# Fitting a minibinder to a Listeria DUF1642 protein

The surface this binder covers is a stretch of beta strands, bordered by acidic loops and a short helix, on a DUF1642 domain-containing protein from Listeria. The binder has 69 residues and meets it with its second and third helices.

Target sequence: MTQKFQVGDRVQVIAESRLLTKKILEIDKDGEMYRIGTSSDNRWIHIYDLAPAQELFEVPQWFDDAYKEVISTYGDSESAKTQMIYYISRAGNGFAFYLDHSDTRVSYVDGATGYVTSNTMKLINAVQHGYTVEKEPLYRVPLTDEGRDGLLIALSYDEETDDSYEVVHVLSQVFSEENFYKLTEKQIRAYDERYWAFAVPVEEGEG

Starting binder: MESDKELRKKALKILETMKKARGTKEVYDLADEALEIIKEIKSRSDKKKLLQLLASVVRITIRRIEEEQ

Backbone model:
């Protein structure tokens, strides 16, 4: 074999007369049997019954948020798919992208209509067959250099607390590791436009 | 498998020991130990509060040690 699957890869499984897409959890020592599925619902499958999964279209977070709102409103995944496809198709035919289930017509971001118009068929496919969500670029906002005590002052954000934004002393190790100190450009500018000048990109793959 | 309550209690105990530290190396060693515990806390609010408290205790304790020398 010139190509192997790795743990974490998505694969298609021929099972019970249909093709199912599942995640590889574990590979036996001989590389012939693969444990696939989820931690609570998995089985061992021979490599001959696996094929590479097709690459999923990547969507922005605001699109995923919009679809989750449709799911919450309509409750049934097939009804939600149908409704979301309608909204996408409507934008693809020259109308704005918006959701009908609210008295307020909410535009999710600037350029949402243009994005949906430009990607109409890909998004319809993505709703039907699944998608991945694009990670937004993240930034750290150090306001001082690290002092002799190993501390610096930085901006933090946590949407789950009453005071979402704080400017705090933080250990440099904590600053480099914790998600509280990794903010989007939008979050930084919303707190204070001038803080954007201090923003330093977080490298992709940083934990 | 430890609950957030048990993890918080452990972390706070380390912070109390840190307040009595006599040298900066001991402070940073205890901070590393506390961080390993705090990383396992599931409540984001509790985790954030403990990280802020840790930073405060480190800052105050280091200042005290440097002033005593």

Every structure here, and every verdict on whether binding rises, falls or holds, is computed rather than measured. Each design adds mutations to the template, meaning the best design so far.

## The acidic loops and the hydrophobic patch

Problem 1. In the binder's third helix, Arg44 forms salt bridges with target Asp158 and Glu160, while Ala55 grazes target Leu151 and His169 through Leu171. Could mutating Arg44 to Glu and Ala55 to Pro cost the binder some of its grip?

Solution. Yes, the predicted grip loosens greatly, and no reliable bound structure emerges. Glutamate would face like charges, and proline disrupts helices, so either could be responsible. The template stays.

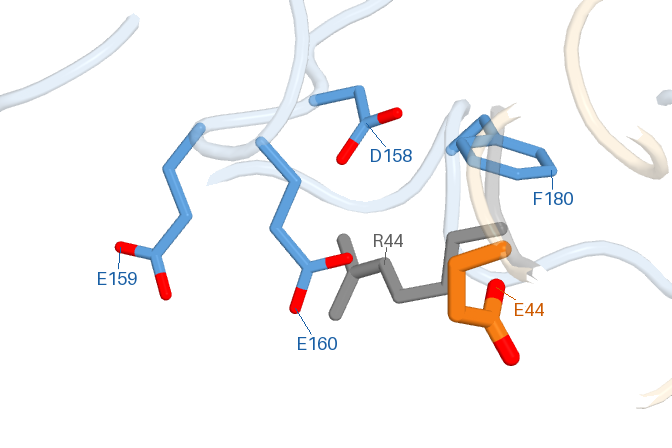
Arg44 to Glu, laid onto the template's pose near target Asp158, Glu160 and Phe180, with the old side chain gray, the new one orange and target residues blue. Only one of the repeated predictions is pictured each time, with dashes for its possible hydrogen bonds; the description keeps to bonds found in a majority of the models.

Problem 2. Tyr28, in the binder's second helix, rests on target Asp149 and hydrogen-bonds to its backbone. Binder Lys47 pairs with target Glu178. Is binding lost with Tyr28 to Glu and Lys47 to Leu?

Solution. Yes, predicted binding declines sharply, and the binder cannot be placed with confidence. Glu28 would put acid against acid, and Leu47 cannot form a salt bridge. Both may contribute, and neither is kept.

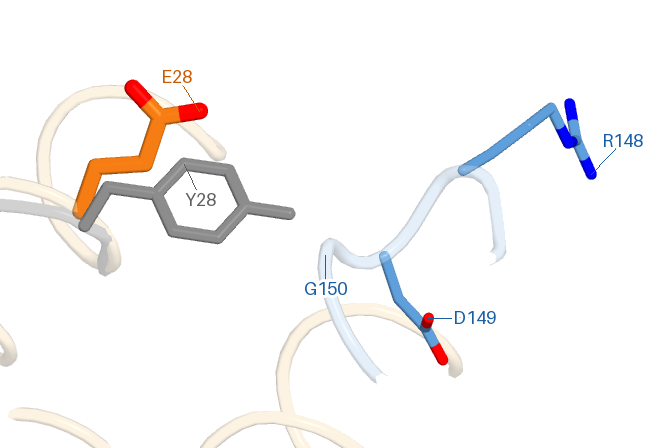
Tyr28 to Glu, laid onto the template's pose beside target Arg148, Asp149 and Gly150.

Problem 3. Binder Leu51, midway along the third helix, sits against target Val174, Glu178 and Phe180. Is Leu51 to Phe bad news for binding?

Solution. No, the prediction is neither good nor bad. The ring touches the same residues, while binder Leu35 loses target Val174 and binder Lys47 loses its salt bridge. Those losses may offset any benefit of a larger side chain. The template keeps leucine.

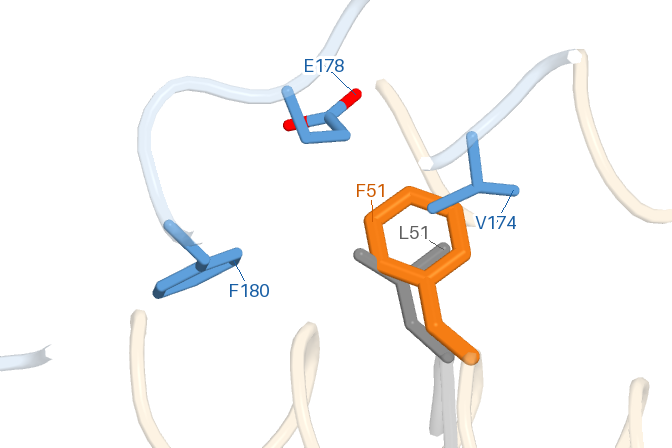
Leu51 to Phe, with target Val174, Glu178 and Phe180.

Problem 4. Binder Tyr28 offers target Asp149 both a ring and a hydrogen bond. Could Tyr28 to Phe, which removes only the hydroxyl, weaken the grip?

Solution. No, the modelled grip tightens. The ring still lies on Asp149, though the hydrogen bond is gone. Binder Lys48 gains a salt bridge with target Asp158, and binder Leu51 slips off target Phe180. The hydroxyl appears dispensable, perhaps because its removal lets the binder settle differently. This design becomes the template.

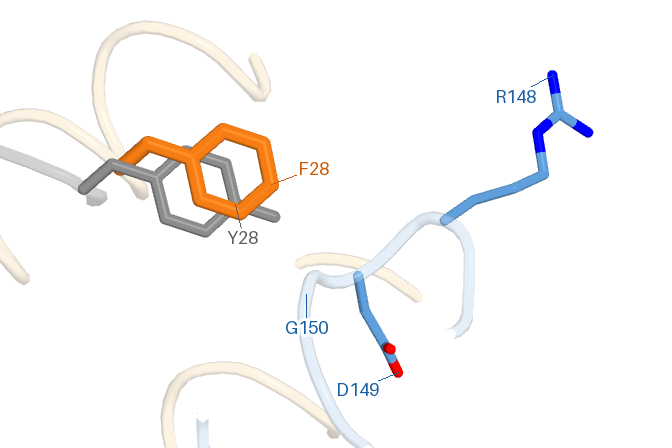
Tyr28 to Phe, beside target Arg148, Asp149 and Gly150.

## The third helix along the strands

Problem 5. Binder Arg44 pairs with target Asp158 and Glu160 and touches Phe180. Binder Arg59 lies on target Leu151 and His169, hydrogen-bonding to the latter. Is binding lost with Arg44 to Asn and Arg59 to Lys?

Solution. Yes, computed binding declines. Asn44 hydrogen-bonds to Glu160 but forms no salt bridge, and binder Lys48 lets go of Asp158. Lys59 keeps Leu151 and the hydrogen bond, though it no longer lies against His169. Weaker attraction to the acidic loop is the likelier cause, but the mutations are not separated. The template stands.

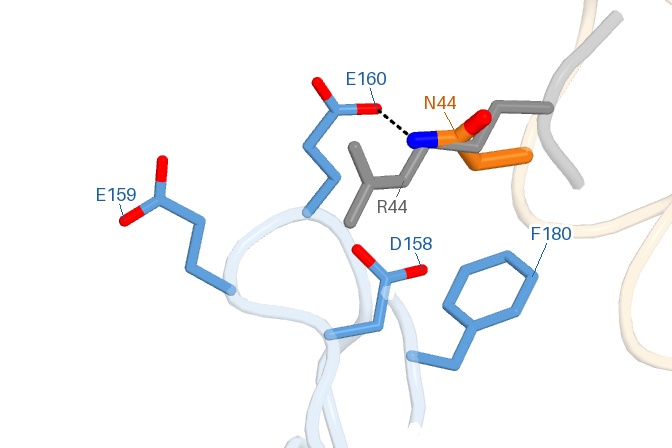
Arg44 to Asn, facing target Asp158, Glu159, Glu160 and Phe180.

Problem 6. Binder Arg44 again starts out paired with target Asp158 and Glu160, and binder Leu51 touches target Val174 and Glu178. Are Arg44 to Leu and Leu51 to Met bad news for binding?

Solution. Yes, the prediction is very bad news. Met51 keeps leucine's partners, but Leu44 leaves the acids and only brushes target Phe180. The missing charge probably matters, although methionine may share the blame. Both mutations are dropped.

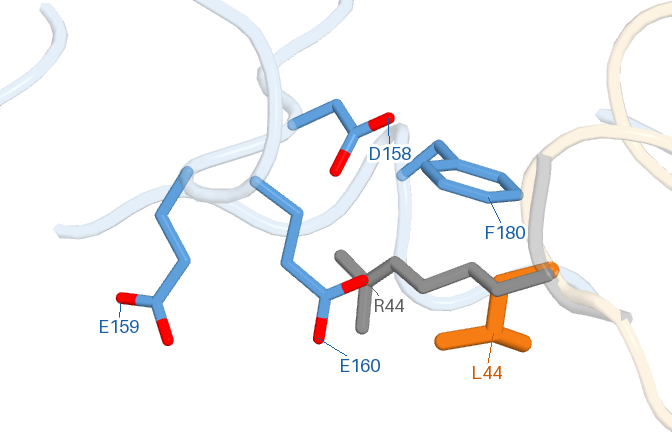
Arg44 to Leu, near target Asp158, Glu159, Glu160 and Phe180.

Problem 7. Binder Lys48 pairs with target Asp158 and leans on Phe180, while binder Leu51 touches target Val174 and Glu178. Could Lys48 to Arg and Leu51 to Phe loosen the binder's hold?

Solution. No, the hold is predicted to tighten. Arg48 hydrogen-bonds to the target's Ser156 and Thr161 side chains and to the backbone of Ser156 and Ser164, while lying against Tyr157, Asp158, Glu166 and Phe180. Phe51 adds contact with Phe180, and binder Lys47, Gln52 and Ala55 pick up target Phe180, Val168 and His169, respectively.

Arginine's flat, branched tip can donate hydrogen bonds in more directions than lysine's amine. Since Phe51 alone was neutral in an earlier template, Arg48 plausibly drives the gain, though the two may cooperate. Both enter the template.

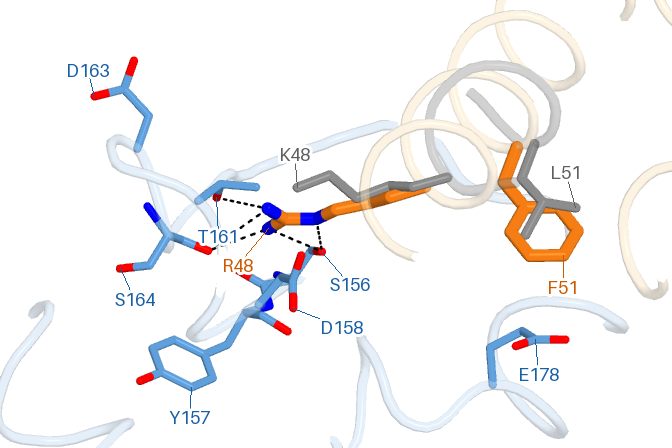
Lys48 to Arg and Leu51 to Phe, among target Ser156, Tyr157, Asp158, Thr161, Asp163, Ser164 and Glu178.

Problem 8. Binder Leu54 touches target Leu171, and binder Arg59 covers target Leu151 and His169. Is binding lost with Leu54 to Ile and Arg59 to Ser?

Solution. No, it is essentially preserved in the model. Ile54 keeps Leu171, while Ser59 only skims target Asp149 and Leu151. Binder Ala55 and Val58 move onto Leu151, and binder Arg48 gains a salt bridge with target Glu166, which may compensate. A long, charged side chain seems optional at position 59. The template is unchanged.

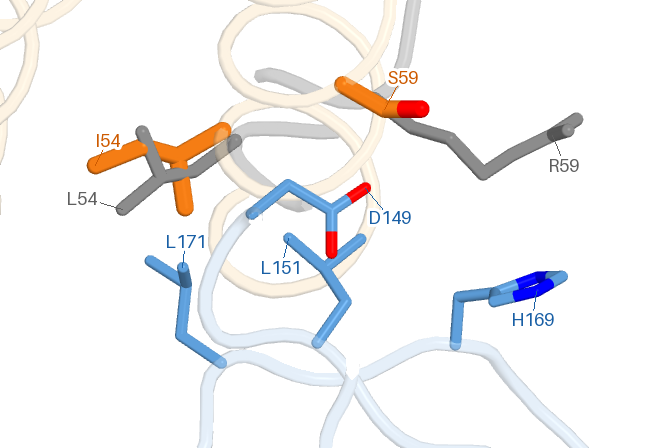
Arg59 to Ser and Leu54 to Ile, with target Asp149, Leu151, His169 and Leu171.

## The rim of the interface

Problem 9. Leu35, in the binder's second helix, touches target Leu171. Ile62, toward the end of the third, touches target Asp149. Are Leu35 to Ile and Ile62 to Tyr bad news for binding?

Solution. No, the prediction is good news. Ile35 shifts to Gln173 and Val174 on the target's short helix, and Tyr62 spans target Arg148 and Asp149. Binder Arg48 gains a salt bridge with target Glu166 and binder Val58 reaches target Leu151, although binder Phe51 loses target Phe180. Broader coverage of the rim may explain the gain, but neither mutation can be credited alone. This design is the new template.

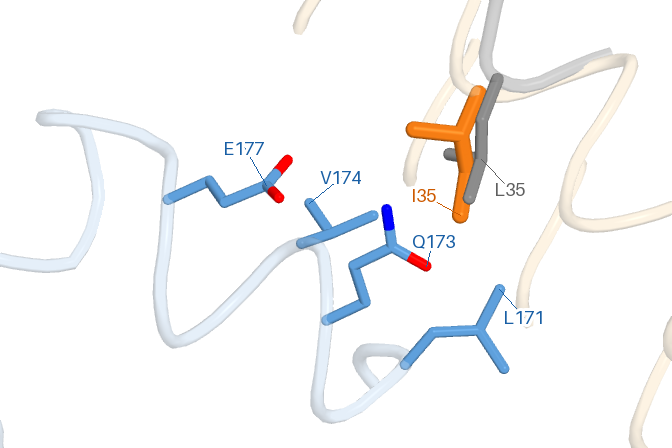
Leu35 to Ile, near target Leu171, Gln173, Val174 and Glu177.

Problem 10. Binder Ser45 makes only glancing contact with target Thr161. Could Ser45 to Lys cost the binder some grip?

Solution. No, the predicted grip stays about as before. Lysine also just brushes Thr161 and finds no acidic partner, suggesting that being near an acidic loop is not enough to make a charge useful. Serine stays.

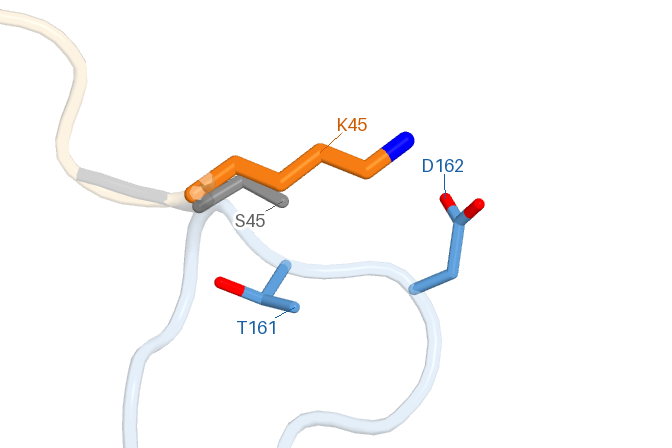
Ser45 to Lys, beside target Thr161 and Asp162.

## Charge and packing across the binding face

Problem 11. Binder Arg44 pairs with target Asp158 and Glu160, and binder Val58 nestles against target Leu151 and Leu171. Is binding lost with Arg44 to Glu and Val58 to Gln?

Solution. Yes, predicted binding falls steeply, with no trustworthy placement of the binder. Charge reversal again accompanies a collapse, but a polar amide against leucines could also be costly. The template is retained.

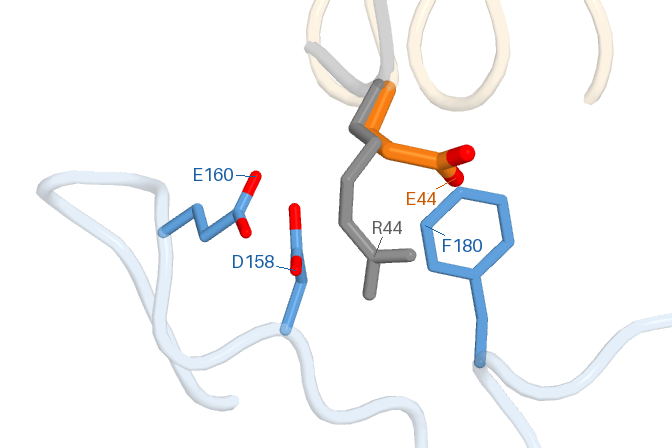
Arg44 to Glu, laid onto the template's pose near target Asp158, Glu160 and Phe180.

Problem 12. Binder Arg48 hydrogen-bonds to target Ser156, Thr161, Asp163 and Ser164 and pairs with Glu166. Binder Phe51 covers target Val174 and Glu178. Are Arg48 to Gln and Phe51 to Met bad news for binding?

Solution. Yes, the model brings very bad news. Gln48 retains only target Phe180, and Met51 only Val174. Binder Ala55 and Val58 also lose target His169 and Leu151, respectively. Glutamine is probably too short, and lacks the charge, to sustain arginine's network. Neither mutation is kept.

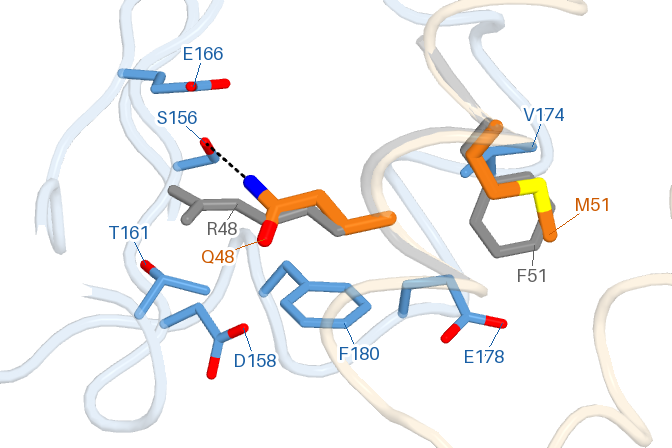
Arg48 to Gln and Phe51 to Met, with target Ser156, Asp158, Thr161, Glu166, Val174, Glu178 and Phe180.

Problem 13. Binder Phe28 rests on target Asp149, and binder Ala55 fits against target His169. Could Phe28 to Met and Ala55 to Lys loosen the grip?

Solution. Yes, the computed grip loosens drastically, and the binder's position becomes uncertain. Lysine may crowd a space that suits alanine, and methionine lacks the ring's flat face, but no contacts are available to decide between these explanations. The template stays.

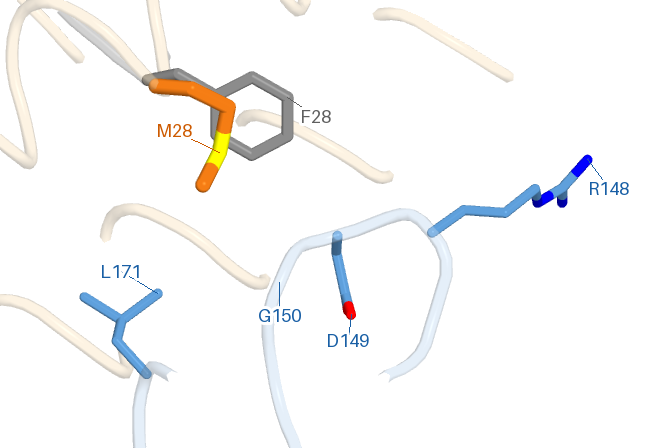
Phe28 to Met, near target Arg148, Asp149, Gly150 and Leu171.

Problem 14. Binder Arg44 bridges target Asp158 and Glu160 and touches Phe180. Is binding lost with Arg44 to Lys?

Solution. No, it is predicted to be largely preserved. Lysine gives up Asp158 but keeps the Glu160 salt bridge and the Phe180 contact. Together with the glutamate, asparagine and leucine designs, this suggests that a long, positive side chain is what counts here. The template keeps arginine.

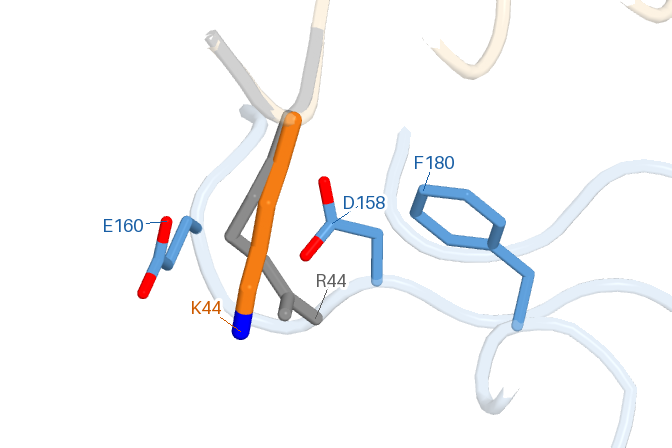
Arg44 to Lys, with target Asp158, Glu160 and Phe180.

Problem 15. Binder Phe51 lies across target Val174 and Glu178. Is Phe51 to Met, by itself, bad news for binding?

Solution. Yes, it is bad news for predicted binding. Methionine keeps only Val174, and binder Arg48 loses its hydrogen bond to the backbone of target Ser156. The rigid ring may fill this spot better and help seat the arginine. The drop is smaller than in design 12, implying that Gln48 does additional harm there. Phenylalanine stays.

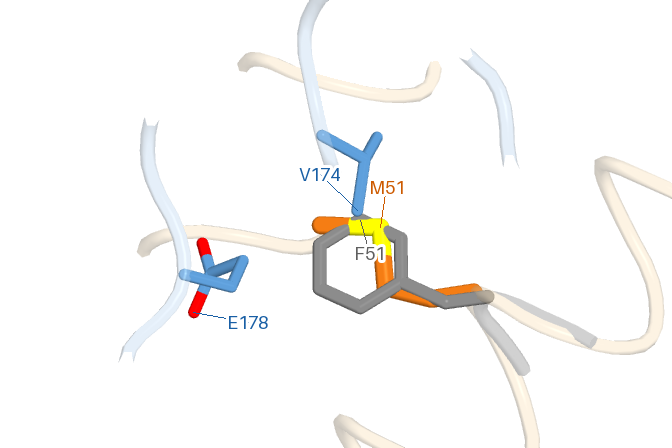
Phe51 to Met, against target Val174 and Glu178.

## What this surface asks of a binder

Design 9 is the best overall, with a confidently modelled interface and far better predicted binding than the start. It carries Tyr28 to Phe, Leu35 to Ile, Lys48 to Arg, Leu51 to Phe and Ile62 to Tyr.

Final binder: MESDKELRKKALKILETMKKARGTKEVFDLADEAIEIIKEIKSRSDKRKLFQLLASVVRITYRRIEEEQ

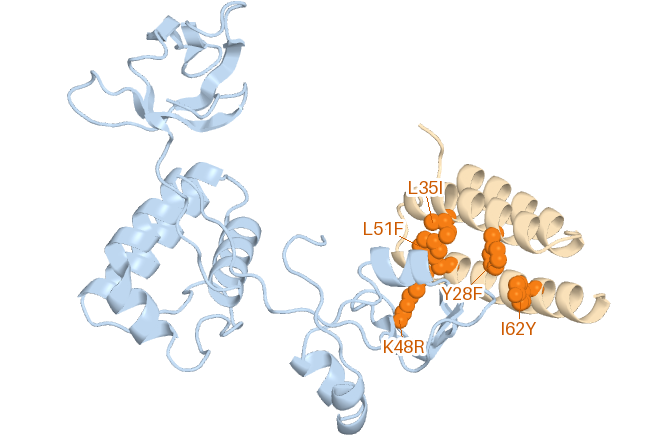
The final complex, with the target pale blue, the binder pale orange and side chains that differ from the start as orange spheres.

The predictions favor positive side chains that actually reach the target's acidic region. Binder position 44 takes arginine or lysine against target Glu160. Position 48 does best with arginine, which links target Ser156, Thr161, Glu166 and nearby backbone.

In the middle, they favor phenylalanine over methionine at binder position 51, against target Val174. The best design also keeps nonpolar Leu54, Ala55 and Val58 over target Leu151, His169 and Leu171. At the rim, they favor Phe28 on target Asp149, and Ile35 and Tyr62 as a pair. Binder Lys47 and Glu66 supply salt bridges to target Glu178 and Arg148, though neither is tested alone. Positions 45 and 59 appear more forgiving.

Designs fare poorly in the predictions when they put acids at binder positions 28 or 44, remove the charge at 44, 47 or 48, replace the ring at 28 with methionine, place proline or lysine at 55, or make 58 polar. These warnings come from paired mutations, so each is an inference about which change does the harm.